# Designing a minibinder against an Ecm29 domain

The target is a flowering-plant sequence, possibly a single domain, from a protein annotated as containing the N-terminal domain of the proteasome component Ecm29. Its binding site is a largely helical surface that mixes hydrophobic patches with polar and charged side chains.

Target sequence: MADSSSSSAASTAVASSDSEREELLDRMLTRLALCDDSKLQPLLSKLLPLTISSLSSQSPAVRNKVLEILSHVNKRVKHQLEIGLPLLELWKLYSEANAAPMVRNFCIVYIEMAFERVHGKEKEDLVPLLVVNISKLPHQHQEIILRIATKA

Starting binder, with 68 residues and three helices: SSSRRREALRQFAVKYLDRMFANGNFDRSTFKRKLAEYKRRLAEIDSDDDDDDDSLEEILRKFIDDSQ

Here is the predicted structure of the unmutated complex.
Amino acid sequence: MADSSSSSAASTAVASSDSEREELLDRMLTRLALCDDSKLQPLLSKLLPLTISSLSSQSPAVRNKVLEILSHVNKRVKHQLEIGLPLLELWKLYSEANAAPMVRNFCIVYIEMAFERVHGKEKEDLVPLLVVNISKLPHQHQEIILRIATKA
Amino acid sequence: SSSRRREALRQFAVKYLDRMFANGNFDRSTFKRKLAEYKRRLAEIDSDDDDDDDSLEEILRKFIDDSQ
């Protein structure tokens, strides 16, 4: 049970957490590789936010593993627009008060990808959610959100 | 420059959206018309520029590289 707290946990937990995170991501990549396309959407609804949230780690090994998983996901869904992505879960992760900038950057990119797979009528209902606080967001994210809005 | 024009257009669109939601009167047809105008003006700026679209992989790598 490595999840128990210790008084020196900040530095030690980060190192231990990075190794454990890399192993978790390896298992997630294996699950994705073995998953049929017909079962991919419910798996991605769970795994994509977890994969992106791992970017809170500054470990190059963890971040490279995240990119490996995302490359696999991108290739699997590129030509299958019927496979939805978890837009609201990604927006929740994006909106967390303490979200790391790297996590927010990856979230907003995948939110755009997810939006393209939303049914047209539901797109209209989602746009106000994305734009209501747009002036509070980084300029790069404002550009992405405006691009999303023009697609509704 | 194209970069400065793009920035000015974004700022204008963001201020407009803020006013729309601050007034509490979200009008979907006006919203769509203004977004179409934004899209058209952005395309005019980009036609004066030879920027290529980055692939998704390039965008993600830039995020990683910029965080060093």
């Amino acid at each position: 049970m490595a999840d128990s707290s210790s008084s020196s946990a900040a530095s030690t937990a980060v190192a231990s957490s990075d190794s454990e995170r890399e192993e978790l991501l390896d298992r997630m990549l294996t699950r994705l590789a073995l998953c049929d396309d017909s079962k991919l959407q419910p798996l991605l609804s769970k795994l994509l936010p977890l994969t992106i949230s791992s970017l809170s780690s500054q470990s190059p090994a963890v971040r490279n593993k995240v990119l490996e998983i995302l490359s696999h996901v991108n290739k699997r869904v590129k030509h299958q627009l019927e496979i939805g992505l978890p837009l609201l879960e990604l927006w929740k992760l994006y909106s967390e008060a303490n979200a790391a900038p790297m996590v927010r950057n990856f979230c907003i990119v995948y939110i755009e990808m997810a939006f393209e797979r939303v049914h047209g009528k539901e797109k209209e209902d989602l746009v106000p959610l994305l734009v209501v606080n747009i002036s509070k967001l980084p300029h790069q994210h404002q550009e992405i959100i405006l691009r999303i809005a023009t697609k509704a | 420059s194209s970069s400065r024009r793009r920035e000015a257009l974004r700022q204008f669109a963001v201020k407009y959206l803020d006013r729309m939601f601050a007034n509490g009167n979200f009008d979907r047809s006006t919203f769509k018309r203004k977004l179409a105008e934004y899209k058209r003006r952005l395309a005019e700026i980009d036609s004066d520029d030879d920027d290529d679209d980055d692939s998704l992989e390039e965008i993600l790598r830039k995020f990683i590289d910029d965080s060093q």

All structures and binding effects here are computed estimates, and none has been tested by experiment. Each round makes one or more substitutions in the working design, the best binder so far, and is compared with it.

## Helix 3 and helix 2

Problem: What happens when glutamate 57, in the binder's helix 3, is changed to lysine?

Solution: Predicted binding is weaker, and the substitution is dropped. Glu57 only grazes target Asn74, whereas lysine lies against target Val109 and forms a salt bridge with Glu116. Meanwhile, binder Phe63 leaves target Asn105, Phe106 and Val109 for Leu67. The new charge pair may not repay that lost packing.

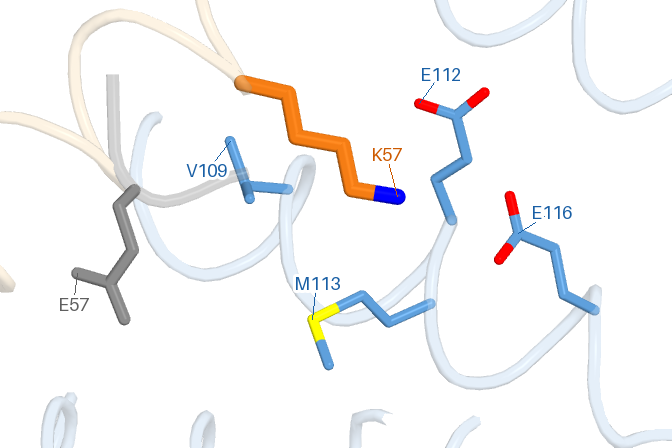
Glutamate 57 to lysine near target Val109 and Glu116, with the old binder overlaid on the new pose, the old side chain gray, the new one orange and target residues blue. Here and below, any dashes link polar atoms that lie close in one sampled model; the description keeps to bonds found in a majority of the models.

Problem: How does arginine 28 to phenylalanine, in helix 2, fare?

Solution: It performs about the same in silico and is not kept. Arginine hydrogen-bonds to the backbone of target Glu124 and pairs with Asp125, while phenylalanine simply rests against Glu124. Those polar links appear dispensable.

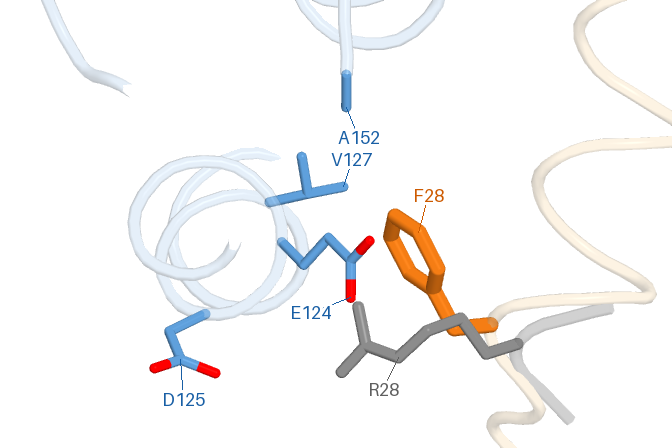
Arginine 28 to phenylalanine, with target Glu124, Asp125 and Val127.

Problem: What comes of leucine 35 to methionine, also in helix 2?

Solution: Predicted binding is far stronger, and this becomes the working design. Leucine contacts target Ala149, and methionine covers both Ala149 and Thr150. Binder Phe31 trades target Val131 for Ala149, and binder Arg28 loses its salt bridge. The longer, flexible hydrophobic chain probably fits more closely over these small target residues.

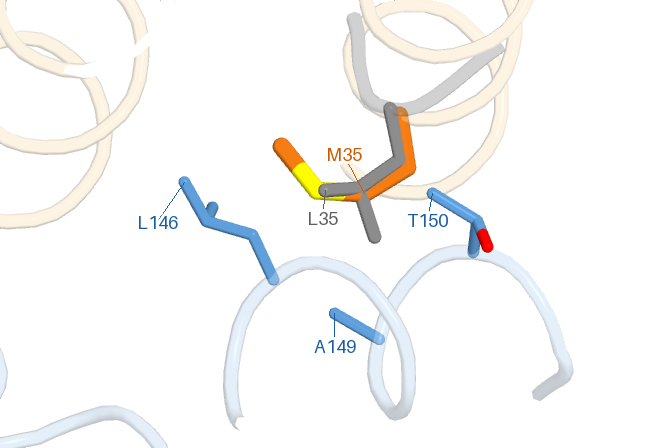
Leucine 35 to methionine, with target Leu146, Ala149 and Thr150.

Problem: What if methionine 35 to alanine is combined with glutamate 57 to alanine?

Solution: The pair underperforms in silico and is discarded. Ala35 hardly reaches target Ala149 and Thr150. Ala57 has no lasting contact, whereas Glu57 in the working design hydrogen-bonds to target Ser71. Either loss could be responsible, since the two are made together.

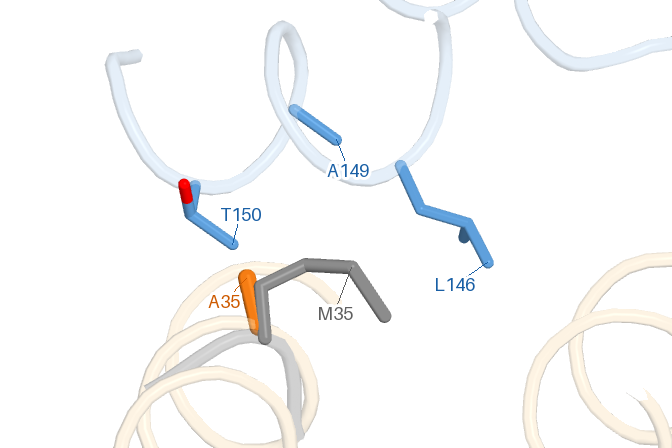
Methionine 35 to alanine, with target Leu146, Ala149 and Thr150.

## Helix 1, the loop and helix 3

Problem: What does aspartate 18 to valine do in helix 1?

Solution: Predicted binding is essentially unchanged, so aspartate stays. Its hydrogen bond to target Ser135 gives way to a glancing contact from valine. The bond seems to contribute little, perhaps because water can satisfy these polar groups equally well.

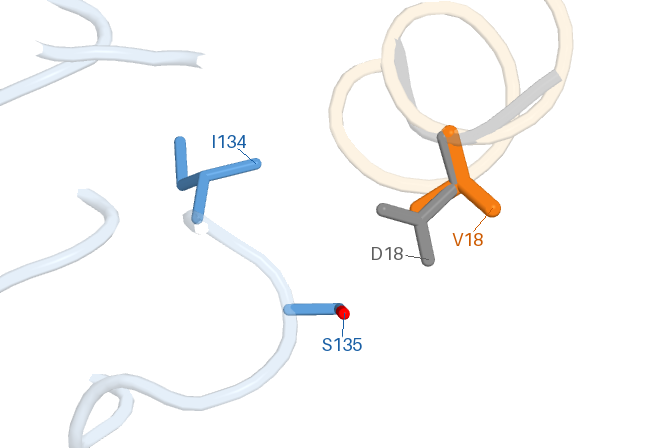
Aspartate 18 to valine, with target Ile134 and Ser135.

Problem: How do phenylalanine 26 to tyrosine, in the loop, and leucine 60 to tyrosine, in helix 3, work together?

Solution: By the model, the variant is about as likely to bind, and neither substitution is kept. Either ring at position 26 sits on target Pro128. Tyr60 retains leucine's contacts with target Phe106 and Tyr110, reaches Leu70, and hydrogen-bonds to Asn74 and Tyr110, while binder Ile64 loses target Arg63. The added contacts bring no net gain.

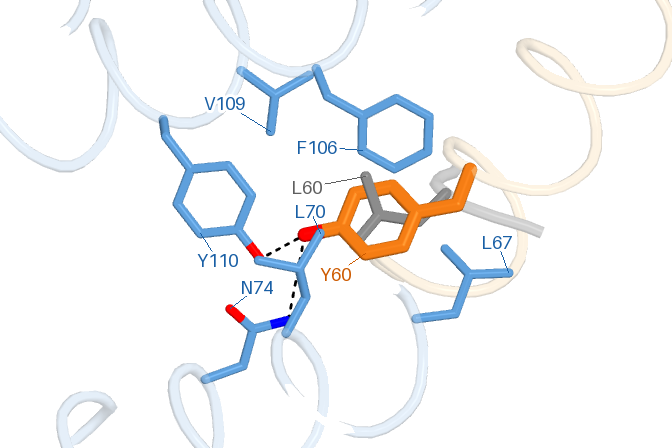
Leucine 60 to tyrosine, with target Leu70, Asn74, Phe106 and Tyr110.

Problem: What follows from glutamate 57 to serine with phenylalanine 63 to glutamine, both in helix 3?

Solution: The pair outperforms the working design in silico and is carried forward with Met35. The pose shifts. Ser57 hydrogen-bonds to target Glu112 and Arg147, where glutamate bonded to Ser71. Gln63 lies against target Leu67, giving up phenylalanine's contacts with Asn105, Phe106 and Val109. Binder Leu56 moves from target Asn74 onto Asn105 and Val109, and binder Arg10 gains target Leu146. The benefit may come from reseating helix 3, and neither substitution can be credited alone.

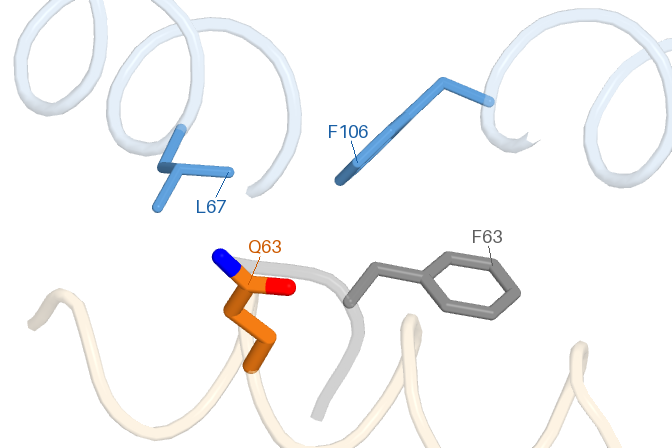
Phenylalanine 63 to glutamine, with target Leu67 and Phe106 and the old binder overlaid on the new pose.

Problem: What is the effect of lysine 15 to alanine, in helix 1, with isoleucine 64 to valine, in helix 3?

Solution: There is no clear change in predicted binding, and the working design stands. Neither residue at position 15 holds a target contact. Ile64 now touches target Leu70, Ser71, Phe106 and Tyr110; the shorter valine keeps only Leu70 and Ser71, a loss that seems tolerable here.

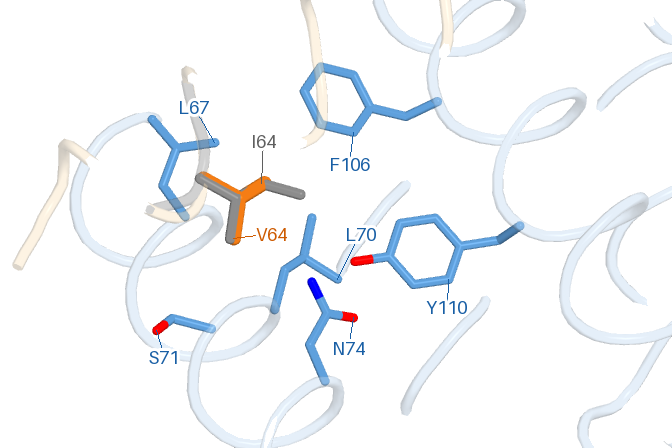
Isoleucine 64 to valine, with target Leu70, Ser71, Phe106 and Tyr110.

## Side chains across the helical bundle

Problem: How does arginine 28 to tryptophan affect helix 2?

Solution: The variant is level with the working design in silico and is set aside. In this pose arginine leans on target Glu124, and tryptophan extends that contact to Val127. As with phenylalanine, an aromatic ring fits without evident benefit.

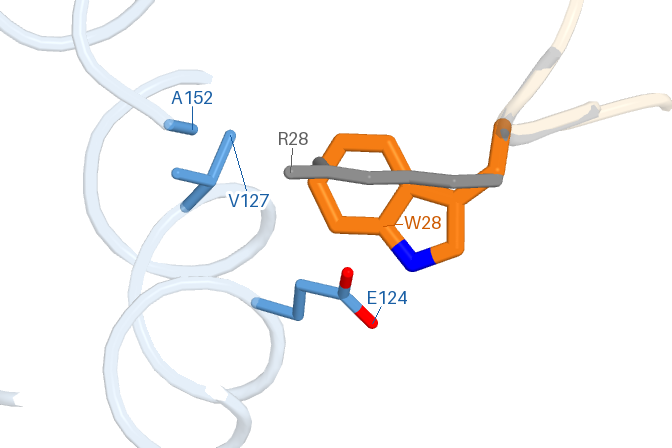
Arginine 28 to tryptophan, with target Glu124, Val127 and Ala152.

Problem: What happens with alanine 13 to glycine, in helix 1, plus isoleucine 64 to valine?

Solution: This variant is less likely to bind, by the model, and is dropped. Alanine's methyl group rests on target Leu146, which glycine scarcely touches. Val64 leaves isoleucine's patch for target Arg63, Leu67 and Met102, retaining Phe106. Binder Arg10 also loses target Leu146, and binder Ser57 its bond to target Glu112. Glycine is a suspect, since it removes packing and tends to destabilize helices, but it is not tested alone.

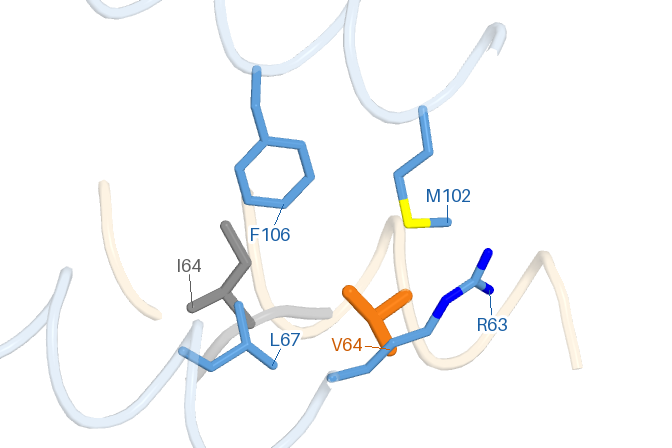
Isoleucine 64 to valine, with target Arg63, Leu67, Met102 and Phe106 and the old binder overlaid on the new pose.

Problem: Does leucine 60 to isoleucine make a difference in helix 3?

Solution: Predicted binding holds steady, and leucine is retained. Both isomers contact target Asn105, Phe106 and Val109, suggesting that the patch accepts either branching pattern. Elsewhere, binder Arg28 gains a salt bridge to target Glu124, and binder Ser57 loses its bond to target Glu112.

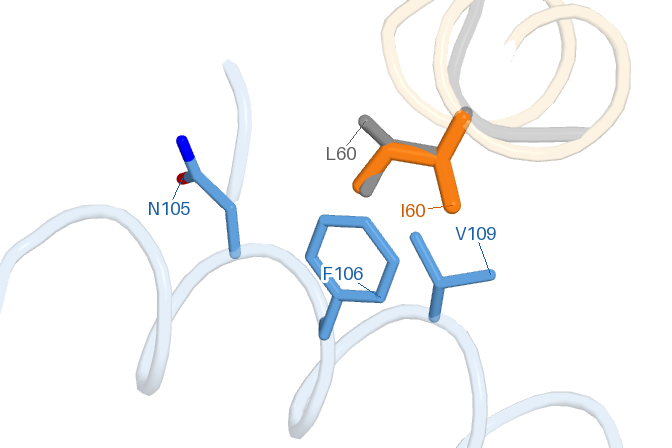
Leucine 60 to isoleucine, with target Asn105, Phe106 and Val109.

Problem: What does isoleucine 64 to valine do by itself?

Solution: It roughly matches the working design in silico and is not adopted. Valine again keeps target Leu70 and Ser71 while losing Phe106 and Tyr110. This suggests that the earlier setback comes from binder Gly13, alone or in combination with valine.

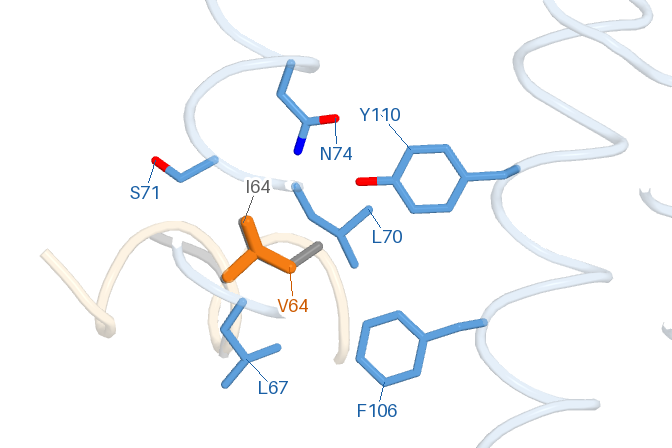
Isoleucine 64 to valine, with target Leu70, Ser71, Phe106 and Tyr110.

Problem: How does leucine 56 to methionine fare in helix 3?

Solution: By the model, binding is about equally likely, so leucine stays. Methionine keeps target Asn105 and Gln140 but exchanges Val109 and Ile144 for His141. Binder Ser67 gains a hydrogen bond to the backbone of target Leu67, while binder Arg10 loses target Leu146. Binder Ser57 also loses its bonds to target Glu112 and Arg147, so these may not be essential.

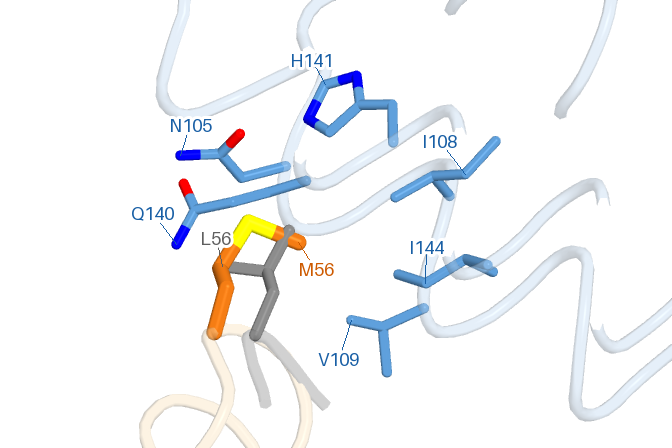
Leucine 56 to methionine, with target Asn105, Val109, Gln140, His141 and Ile144.

## The binder's aromatic residues and their surroundings

Problem: What results from phenylalanine 21 to lysine in helix 1?

Solution: Predicted binding stays about where it is, and the substitution is not kept. The ring covers target Pro128, Val131 and Val132. Lysine lies along Val132 and hydrogen-bonds to its backbone and to Asn133. These polar contacts may offset the lost hydrophobic ones.

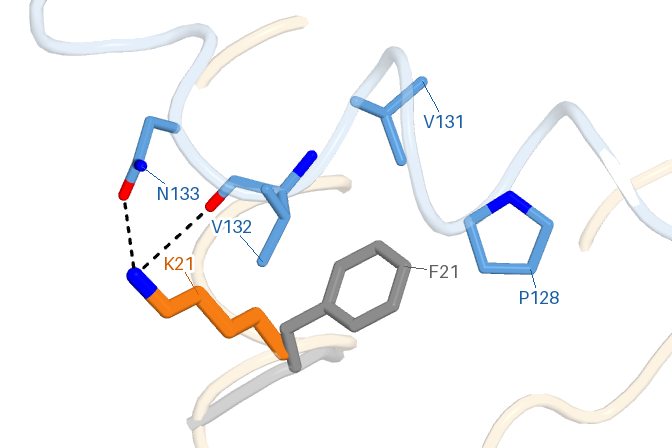
Phenylalanine 21 to lysine, with target Pro128, Val131, Val132 and Asn133.

Problem: What results from tyrosine 38 to leucine in helix 2?

Solution: Predicted binding is far weaker, and tyrosine stays. Its ring spans target Leu146 and Thr150, whereas leucine reaches only Thr150. Binder Phe31 also loses target Ala149, although binder Lys32 gains packing against target Glu124. The smaller side chain probably leaves a gap over Leu146 and loosens the neighboring contacts.

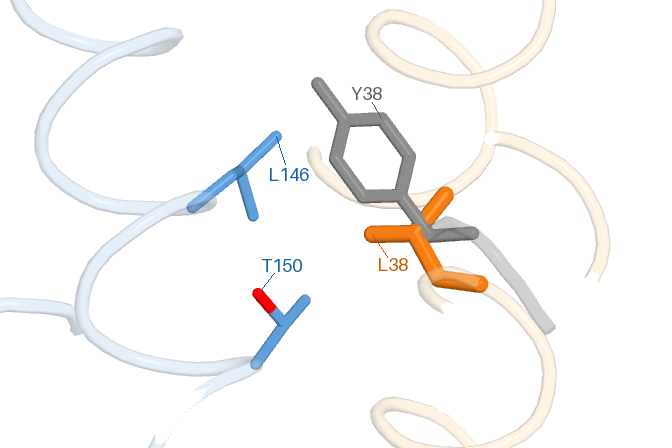
Tyrosine 38 to leucine, with target Leu146 and Thr150.

Problem: How does phenylalanine 31 to leucine, in helix 2, combine with glutamine 63 to tryptophan, in helix 3?

Solution: The combination underperforms in silico and is discarded. Leu31 keeps target Val127 but loses Ala149. Trp63 adds target Met102 and Phe106 to glutamine's contact with Leu67, while binder Leu56 loses target Gln140. Thinner packing at Ala149 or extra bulk on helix 3 could explain the result, and this round cannot separate them.

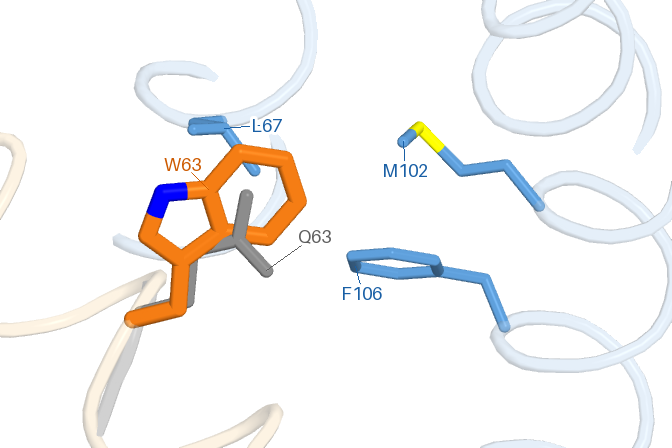
Glutamine 63 to tryptophan, with target Leu67, Met102 and Phe106.

## The whole interface

The best design carries leucine 35 to methionine, glutamate 57 to serine and phenylalanine 63 to glutamine. Its predicted binding is far stronger than the starting binder's, and its interface is modeled with confidence.

Best design: SSSRRREALRQFAVKYLDRMFANGNFDRSTFKRKMAEYKRRLAEIDSDDDDDDDSLSEILRKQIDDSQ

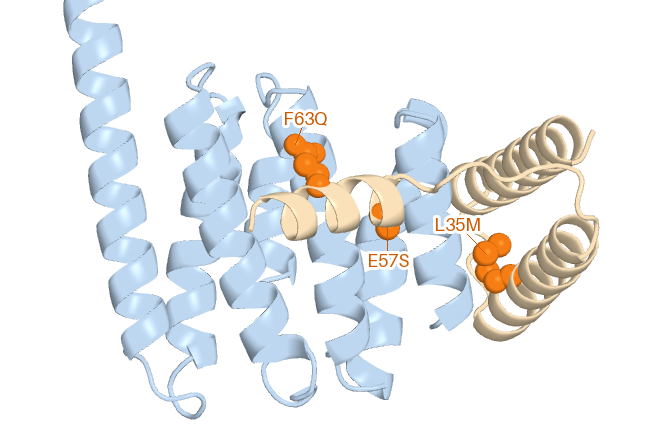
The final complex, with the target pale blue, the binder pale orange and the side chains that differ from the start as orange spheres.

The predictions most clearly favor close packing over target Leu146, Ala149 and Thr150. That calls for a long, flexible hydrophobic side chain at binder position 35, such as methionine, and a broad ring at 38, such as tyrosine. Binder Phe31 and Ala13 touch the same patch and are worth keeping, although their evidence comes from paired substitutions. Binder Arg10 and Val14 also contact the target near Gln142, but are never varied.

On helix 3, the model favors small, polar Ser57 together with Gln63, with hydrophobic residues at 56, 60 and 64 covering the region around target Phe106 and Val109. Modest changes at those hydrophobic positions are tolerated, as are the replacements tried at binder positions 18, 21 and 28.

The predictions argue against leucine at 38 and lysine at 57, and more tentatively against glycine at 13 and alanine at 35. An extra salt bridge or hydrogen bond does not reliably improve predicted binding, so it is best judged alongside the packing that changes with it.